The target is a PaaI family thioesterase from Ignisphaera, possibly one domain of the full protein. The binder is a nanobody, numbered sequentially along its chain rather than by an antibody scheme.

Target sequence: MSFTLSTLPPSLTEVFKIRGVKINESRSCTTLTIEFSPEMLDDYGYIHGSIISTLNIIGAESAARFNIRDGEVLIVVNANLNFIKQPEVFDDLEVESCIVTRTDRLILVSTVIRCGESDIGRGSVLFVIEKIE

Starting nanobody: QVQLVETGGGLVQAGGSLRLSCAASGNISSGFSMGWFRQAPGKQRELVAAIYRNGGTYYADSVKGRFTISRDNTKGSVYLQMNSLKPEDTAVYYCAAGRRIGSSDLGNYWGRGTQVTVSS

In silico complex, binder last:
Amino acid sequence: MSFTLSTLPPSLTEVFKIRGVKINESRSCTTLTIEFSPEMLDDYGYIHGSIISTLNIIGAESAARFNIRDGEVLIVVNANLNFIKQPEVFDDLEVESCIVTRTDRLILVSTVIRCGESDIGRGSVLFVIEKIE
Amino acid sequence: QVQLVETGGGLVQAGGSLRLSCAASGNISSGFSMGWFRQAPGKQRELVAAIYRNGGTYYADSVKGRFTISRDNTKGSVYLQMNSLKPEDTAVYYCAAGRRIGSSDLGNYWGRGTQVTVSS
């Protein structure tokens, strides 16, 4: 089963360099690995909150794609994020995303965002499943 | 005014070590991020390592695990410990200080550079 990033806006794929994607089907999880860039930092050396927020949503979407059928699309209707801490050493960013629950119309995904070995954010994203026919 | 002076460059055999130092003539302690860039002949200048105002550090992939950046805020000095040197590390190394150190390095104060040559 292959993962595609076709739902990412083109401008985001030009900013983020994906190093890898891991899929754990038994746990319904994905892990995206993103190359760190110093341009992600503010003037003080903190990773900008918008980077972490974007990873929450794109990571969650990558996991949710295992739970939709042909003719279905995912619509984000809620996203929550706790900013945990900033890393001391900058390294690749990872977002691990796991399906928490799925109903006929909803998918809830939890996320953990890391920089190197540091947890820098934890979140959840709620999707509505829509039919496009 | 800020002036940066690099020391510690030289000729070393592959596998060896060098320690670069950068001394500042102005007060740049906690007000600036600092970093080391390098430029080999015919290549673009690249960020090697940085230490930011909050103490966070960055290393280019090519030097991770071999180079260590550190700063002495009381002296306004920044250091680059370079271990396990390879011929491809041969370059002029520049100390930089600025509000932001990134791949686009506009607005930095720059040192004159120090040559590092790694022989095979």

The site consists mostly of two target segments: F36 to Y46, largely loop with a helical turn at P38 and E39, and the loop from P87 to D91. R19 contributes from a strand. Every structure here is a model, and every verdict on binding comes from a computed assessment of the interface, not a measurement. Each round makes substitutions in the current lead, the best nanobody so far, and is compared with it.

## Round 1

Q: Which direction does predicted binding move with G56→A/G102→A?

A: Upward. Both glycines only graze the target. In CDR2, A56 now rests against target E88 and F90, and in CDR3, A102 rests against target P38 and E39. The added methyl groups probably fill small gaps and may stiffen the loops, though their contributions cannot be separated. This variant becomes the current lead.

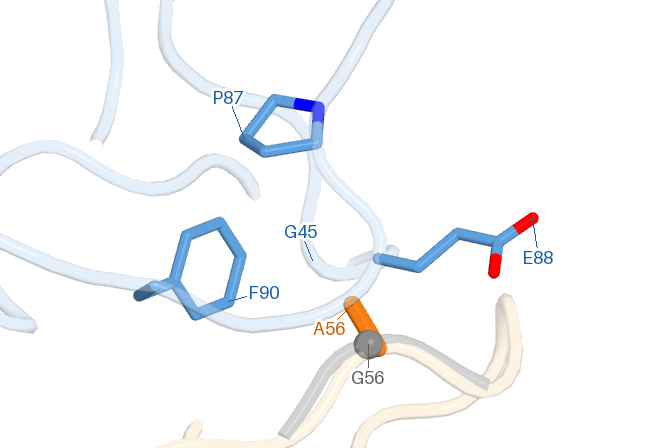
G56→A beside target G45, P87, E88 and F90, with the old side chain gray, the new one orange and target residues blue. These views use one predicted model apiece and draw its polar contacts as dashes; the text counts only contacts that most of the models share.

## Round 2

Q: Does I101→L/A102→G weaken the predicted interaction?

A: Yes, it weakens it. CDR3 position 101 loses its faint touch on target P38, and G102 gives up alanine's packing on P38 and E39. Binder S103 also loses its backbone hydrogen bond to E39. New packing by binder Y58 and R100 apparently cannot offset a looser CDR3. The current lead stays.

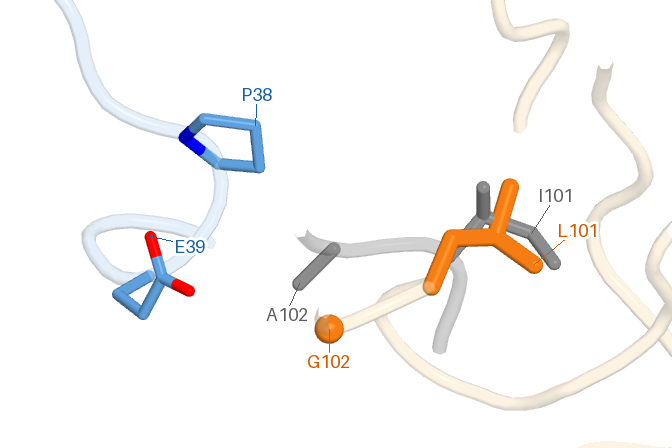
I101→L and A102→G beside target P38 and E39.

## Round 3

Q: Does S33→A/N54→S/S104→A improve predicted binding?

A: No, it is a large regression, and the variant cannot be placed reliably on the target. In the current lead, CDR1's S33 brushes target D43, S104 bonds through its backbone to target E39, and CDR2's N54 hydrogen-bonds to the backbone of target Y44 and G45 while packing along Y44 to Y46. Shortening N54 is a plausible cause, but remains unproven. Nothing is kept.

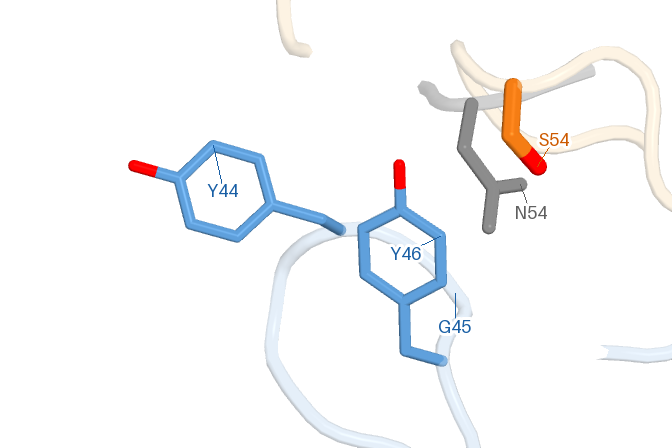
N54→S, laid onto the earlier design's pose, beside target Y44, G45 and Y46.

## Round 4

Q: Which way does R53→L/T57→L/R100→K move modelled binding?

A: Upward. L53 still packs on target Y44, though without R53's backbone hydrogen bond. L57 keeps its backbone bonds to target E88 and F90 and adds hydrophobic contact with V89. K100 keeps the bond to target L41's backbone and packs on L41 instead of D42 and D43. Extra nonpolar contact may explain the gain, even as binder A56 eases off E88. All three substitutions enter the current lead.

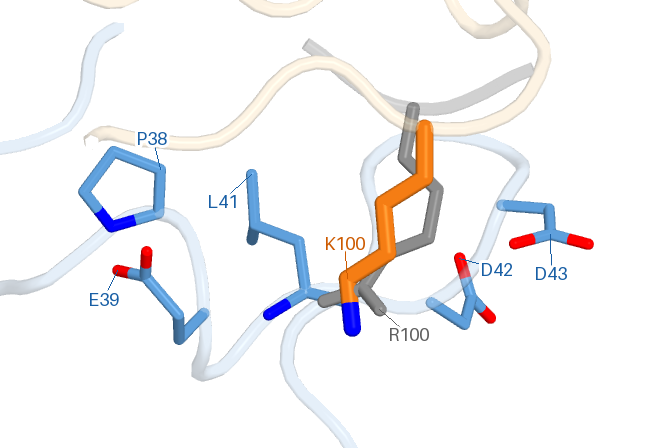
R100→K beside target P38, E39, L41, D42 and D43.

## Round 5

Q: Is S33→I/L57→F predicted to weaken the interaction?

A: Yes, severely. I33 only skims target D43, as serine does, while F57 keeps the backbone bonds but loses target V89. Elsewhere, binder N54 loses a hydrogen bond and packing with target Y44, and K100 loses its bond to target L41. One or both bulkier side chains may displace the loops. The variant is dropped.

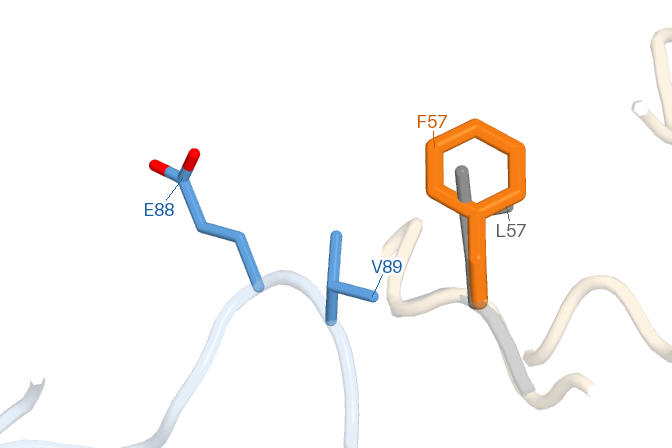
L57→F beside target E88 and V89.

## Round 6

Q: Does K100→L/S104→Y represent an improvement in predicted binding?

A: No, it is neither better nor worse. Leucine has no side-chain donor to replace lysine's hydrogen bond to target L41, and makes only glancing contacts. Y104, however, packs on target E39 and bonds to it through the backbone, where serine hardly touches. The loss and gain may cancel. The current lead stands.

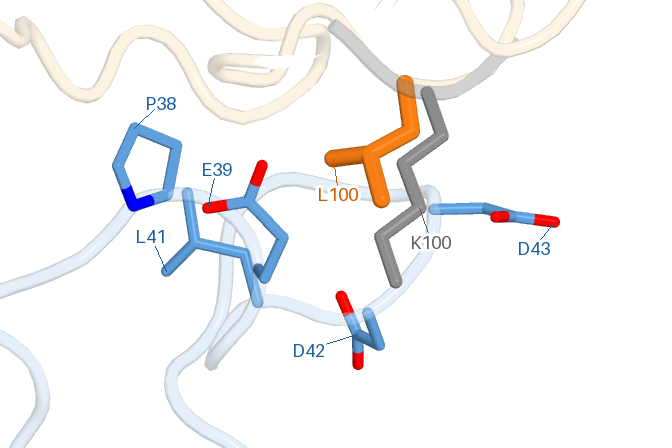
K100→L beside target P38, E39, L41, D42 and D43.

## Round 7

Q: Where does predicted binding go with L53→I/L57→T/A102→S?

A: Downward. I53 still packs on target Y44, and S102 on target P38 and E39. T57 keeps its backbone bonds but no longer reaches target V89, while binder A56 regains E88. The lost V89 contact or a polar hydroxyl beside P38 could contribute, but the contacts do not settle it. None is retained.

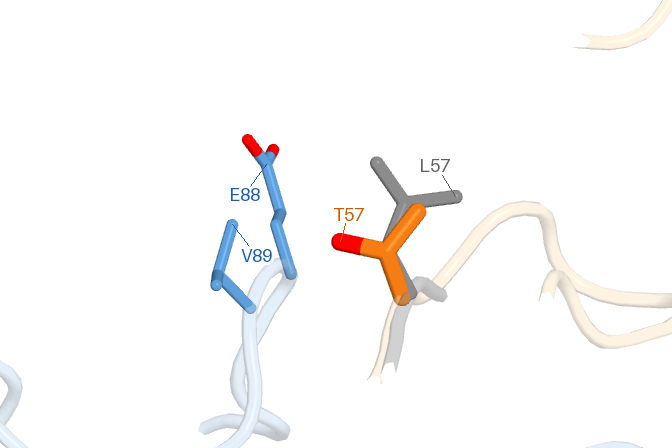
L57→T beside target E88 and V89.

## Round 8

Q: Does L57→R/K100→R weaken the modelled interaction?

A: No, it is essentially unaffected. R57 loses target V89 but preserves the backbone bonds to E88 and F90. R100 still donates a hydrogen bond to target L41's backbone, with its packing shifted to D42 and D43. Either basic residue seems to suit this acidic patch, and V89 contact looks dispensable here. The current lead is unchanged.

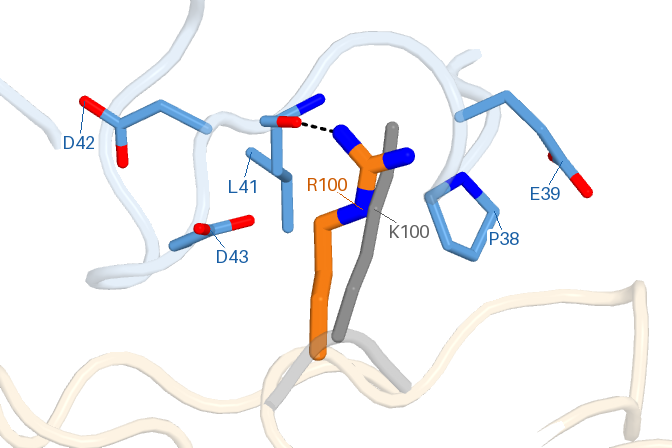
K100→R beside target P38, E39, L41, D42 and D43.

## Round 9

Q: Is A56→G/S103→T/S104→A a predicted improvement?

A: No, binding comes out about level. G56 loses its packing on target F90. T103 retains a hydroxyl and both kinds of hydrogen bond to target E39, and adds packing on P38. A104 gains a backbone bond to E39, so these gains may balance the loss. Its tolerance here points toward position 33 or 54 in round 3. The current lead remains.

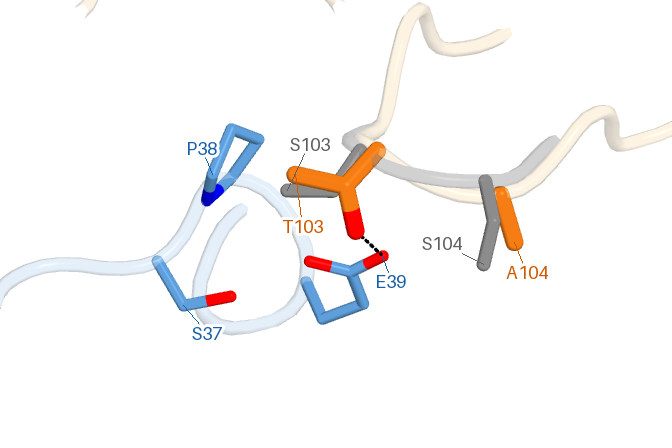
S103→T and S104→A beside target S37, P38 and E39.

## Round 10

Q: Which direction does computed binding move with Y52→D/L53→F/S103→A?

A: Sharply downward, with no trustworthy bound arrangement. In the current lead, CDR2's Y52 lies against target L41, G45 and F90, L53 against target Y44, and S103 bonds to target E39. Aspartate puts a charge where a ring meets nonpolar surface, phenylalanine adds bulk, and alanine removes a hydroxyl. Any of these could contribute, and all are discarded.

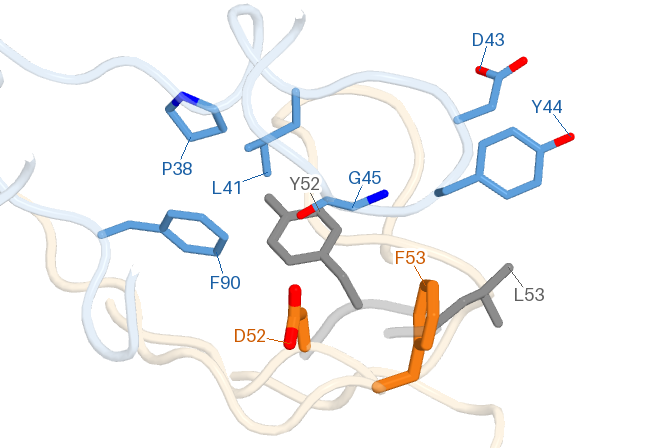
Y52→D and L53→F beside target P38, L41, D43, Y44, G45 and F90.

## Round 11

Q: Is Y52→W/N54→L expected to weaken the interaction?

A: Yes, greatly. W52 keeps tyrosine's contacts and adds target P38. L54 still packs on target Y44 and Y46, but loses G45 and all of asparagine's hydrogen bonds. Binder K100 loses its bond to target L41, and A102 lifts off P38 and E39. The missing amide probably matters, and the larger ring may crowd CDR3. The current lead holds.

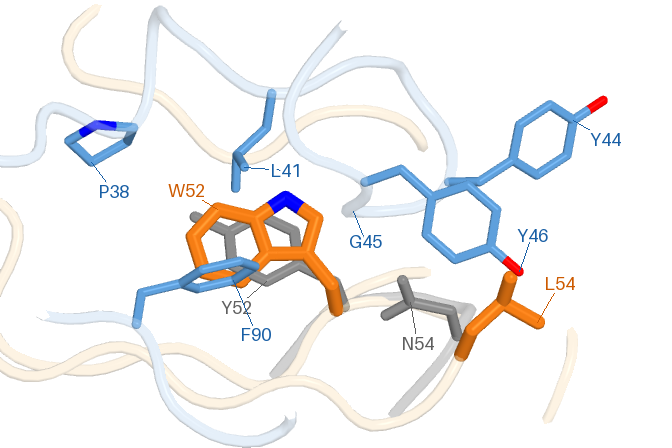
Y52→W and N54→L beside target P38, L41, Y44, G45, Y46 and F90.

## Round 12

Q: Does Y52→F/L57→I/A102→P improve modelled binding?

A: No, it is a regression. F52 preserves tyrosine's packing, but I57 loses target V89 and P102 loses its hold on target P38 and E39. Binder N54 and K100 each lose a hydrogen bond, and framework L47 leaves P38. Proline may distort CDR3, or the missing tyrosine hydroxyl may unsettle its neighbours. The variant is set aside.

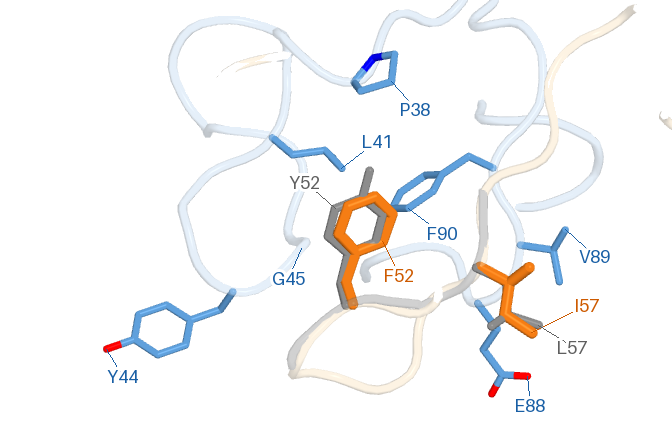
Y52→F and L57→I beside target P38, L41, Y44, G45, E88, V89 and F90.

## Round 13

Q: Which way does R99→K/A102→R shift predicted binding?

A: Nowhere; it stays flat. CDR3 position 99 only brushes target D43 either way. R102 loses target P38 but still packs on E39 and takes over the hydrogen bond to L41's backbone, while binder K100 switches to a salt bridge with D43. This looks like an even exchange, so position 102 need not be small. The current lead stays.

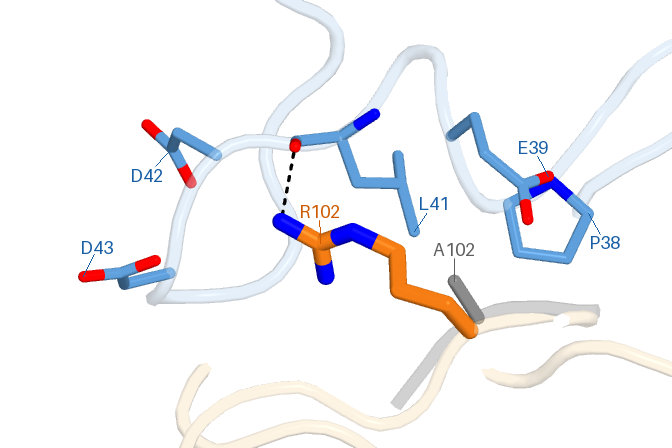
A102→R beside target P38, E39, L41, D42 and D43.

## Round 14

Q: Does L53→R/L57→I weaken the computed interaction?

A: No, it is essentially unchanged. R53 packs on target Y44 and recovers a backbone hydrogen bond to it. I57 loses target V89 but keeps the backbone pairing with E88 and F90. Its tolerance here suggests that round 12 suffers more from the substitutions at 52 or 102. Neither change is adopted.

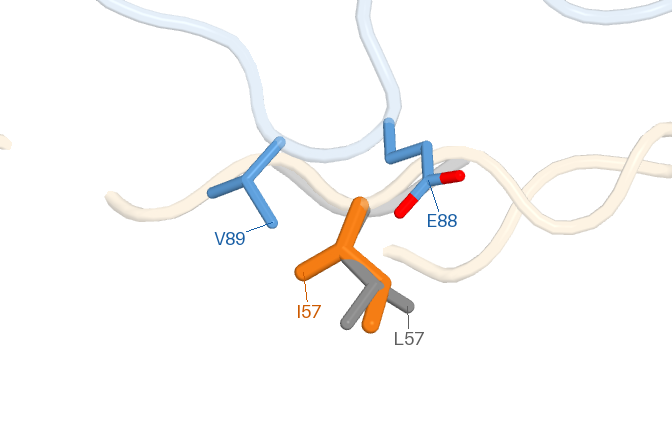
L57→I beside target E88 and V89.

## Round 15

Q: Does G31→I/F32→R/L106→S represent a predicted improvement?

A: Yes, an improvement. Positions 31 in CDR1 and 106 in CDR3 make no lasting target contact before or after, and R32 adds only a light touch on target D43 and Y44. The contacts do not explain the gain, although a positive charge near D43 or altered loop shape could help. This variant becomes the current lead.

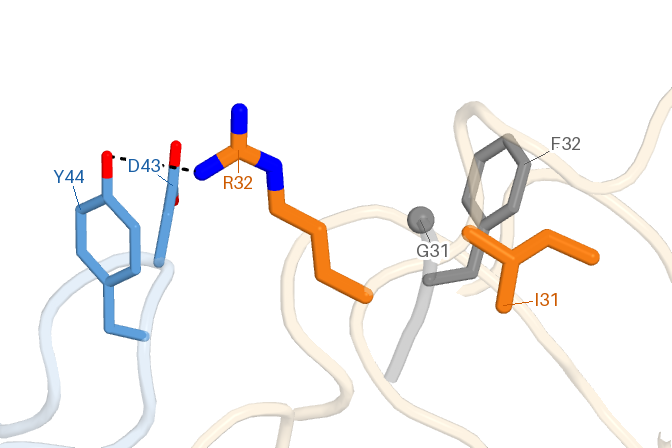
G31→I and F32→R beside target D43 and Y44.

## Round 16

Q: Which direction does modelled binding take with L53→V/N54→A?

A: Downward. V53 still packs on target Y44. A54 keeps the backbone-to-backbone bond with Y44 and contact with Y46, but loses the side-chain bonds to Y44 and G45 and the packing on both. Losing the amide is the likelier cause. The current lead stands.

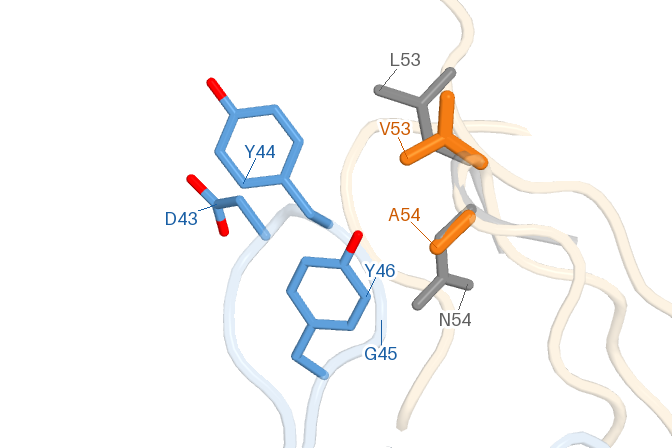
L53→V and N54→A beside target D43, Y44, G45 and Y46.

## Round 17

Q: Does L53→V/N54→L weaken the predicted interaction?

A: Yes, heavily. V53 again packs on target Y44, but L54 retains only contact with target Y46 and makes no hydrogen bonds. This variant differs from round 16 only at position 54, so leucine fares worse there than alanine. Its nonpolar bulk probably prevents the backbones from pairing. Neither substitution is kept.

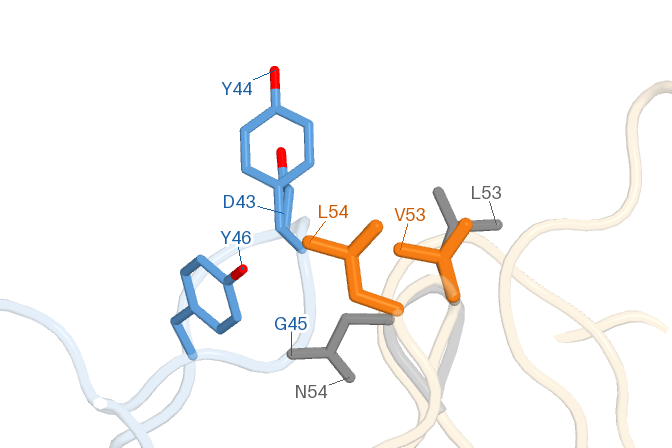
L53→V and N54→L beside target D43, Y44, G45 and Y46.

## Round 18

Q: Is R32→K/Y52→F/Y58→E an improvement in predicted binding?

A: No, it is a large regression. K32 loses the light touch on target Y44, and F52 packs as tyrosine does. In CDR2, E58 keeps target F36 but loses P38. Framework D61 loses its salt bridge to target R19 and sits near the like charge of D91, while binder A102 leaves target E39. Replacing a ring with an acid beside an acidic surface may shift the whole binder, though this is not isolated. The current lead is retained.

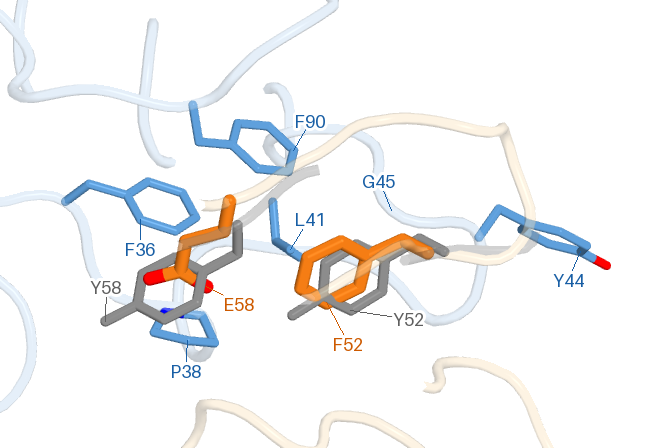
Y52→F and Y58→E beside target F36, P38, L41, Y44, G45 and F90.

## What this target wants

The best design is the round 15 variant, which also carries the substitutions from rounds 1 and 4. Its interface is modelled with confidence, and it is predicted to bind far better than the starting nanobody.

Final nanobody: QVQLVETGGGLVQAGGSLRLSCAASGNISSIRSMGWFRQAPGKQRELVAAIYLNGALYYADSVKGRFTISRDNTKGSVYLQMNSLKPEDTAVYYCAAGRKIASSDSGNYWGRGTQVTVSS

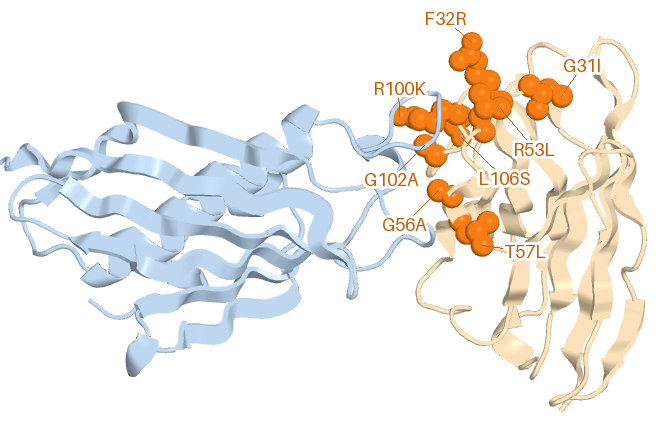
The whole final complex, with the target pale blue, the binder pale orange and side chains that differ from the start as orange spheres.

The predictions favor an interface centred on CDR2. Binder N54 supplies an amide for the backbone of target Y44 and G45, Y52 covers target L41, G45 and F90, and Y58 meets target F36 and P38. Every variant replacing one of these three fares worse, though always alongside other changes. Binder position 57 pairs with target E88 and F90 through its backbone, and leucine there adds a useful but apparently optional contact with V89. Leucine or arginine suits binder position 53 against target Y44.

In CDR3, the models favor lysine or arginine at 100 for target L41's backbone, a side chain at 102 that packs on target E39, such as alanine or arginine, and serine or threonine at 103 to hydrogen-bond with E39. Framework D61 and K64 form salt bridges with target R19 and D91, though neither is varied. Binder I31, R32 and S106 are favored as a set.

The predictions argue against acids in place of the binder's two interface tyrosines, against glycine or proline at 102, against pairing bulky residues at 33 and 57, and most consistently against replacing N54, especially with leucine.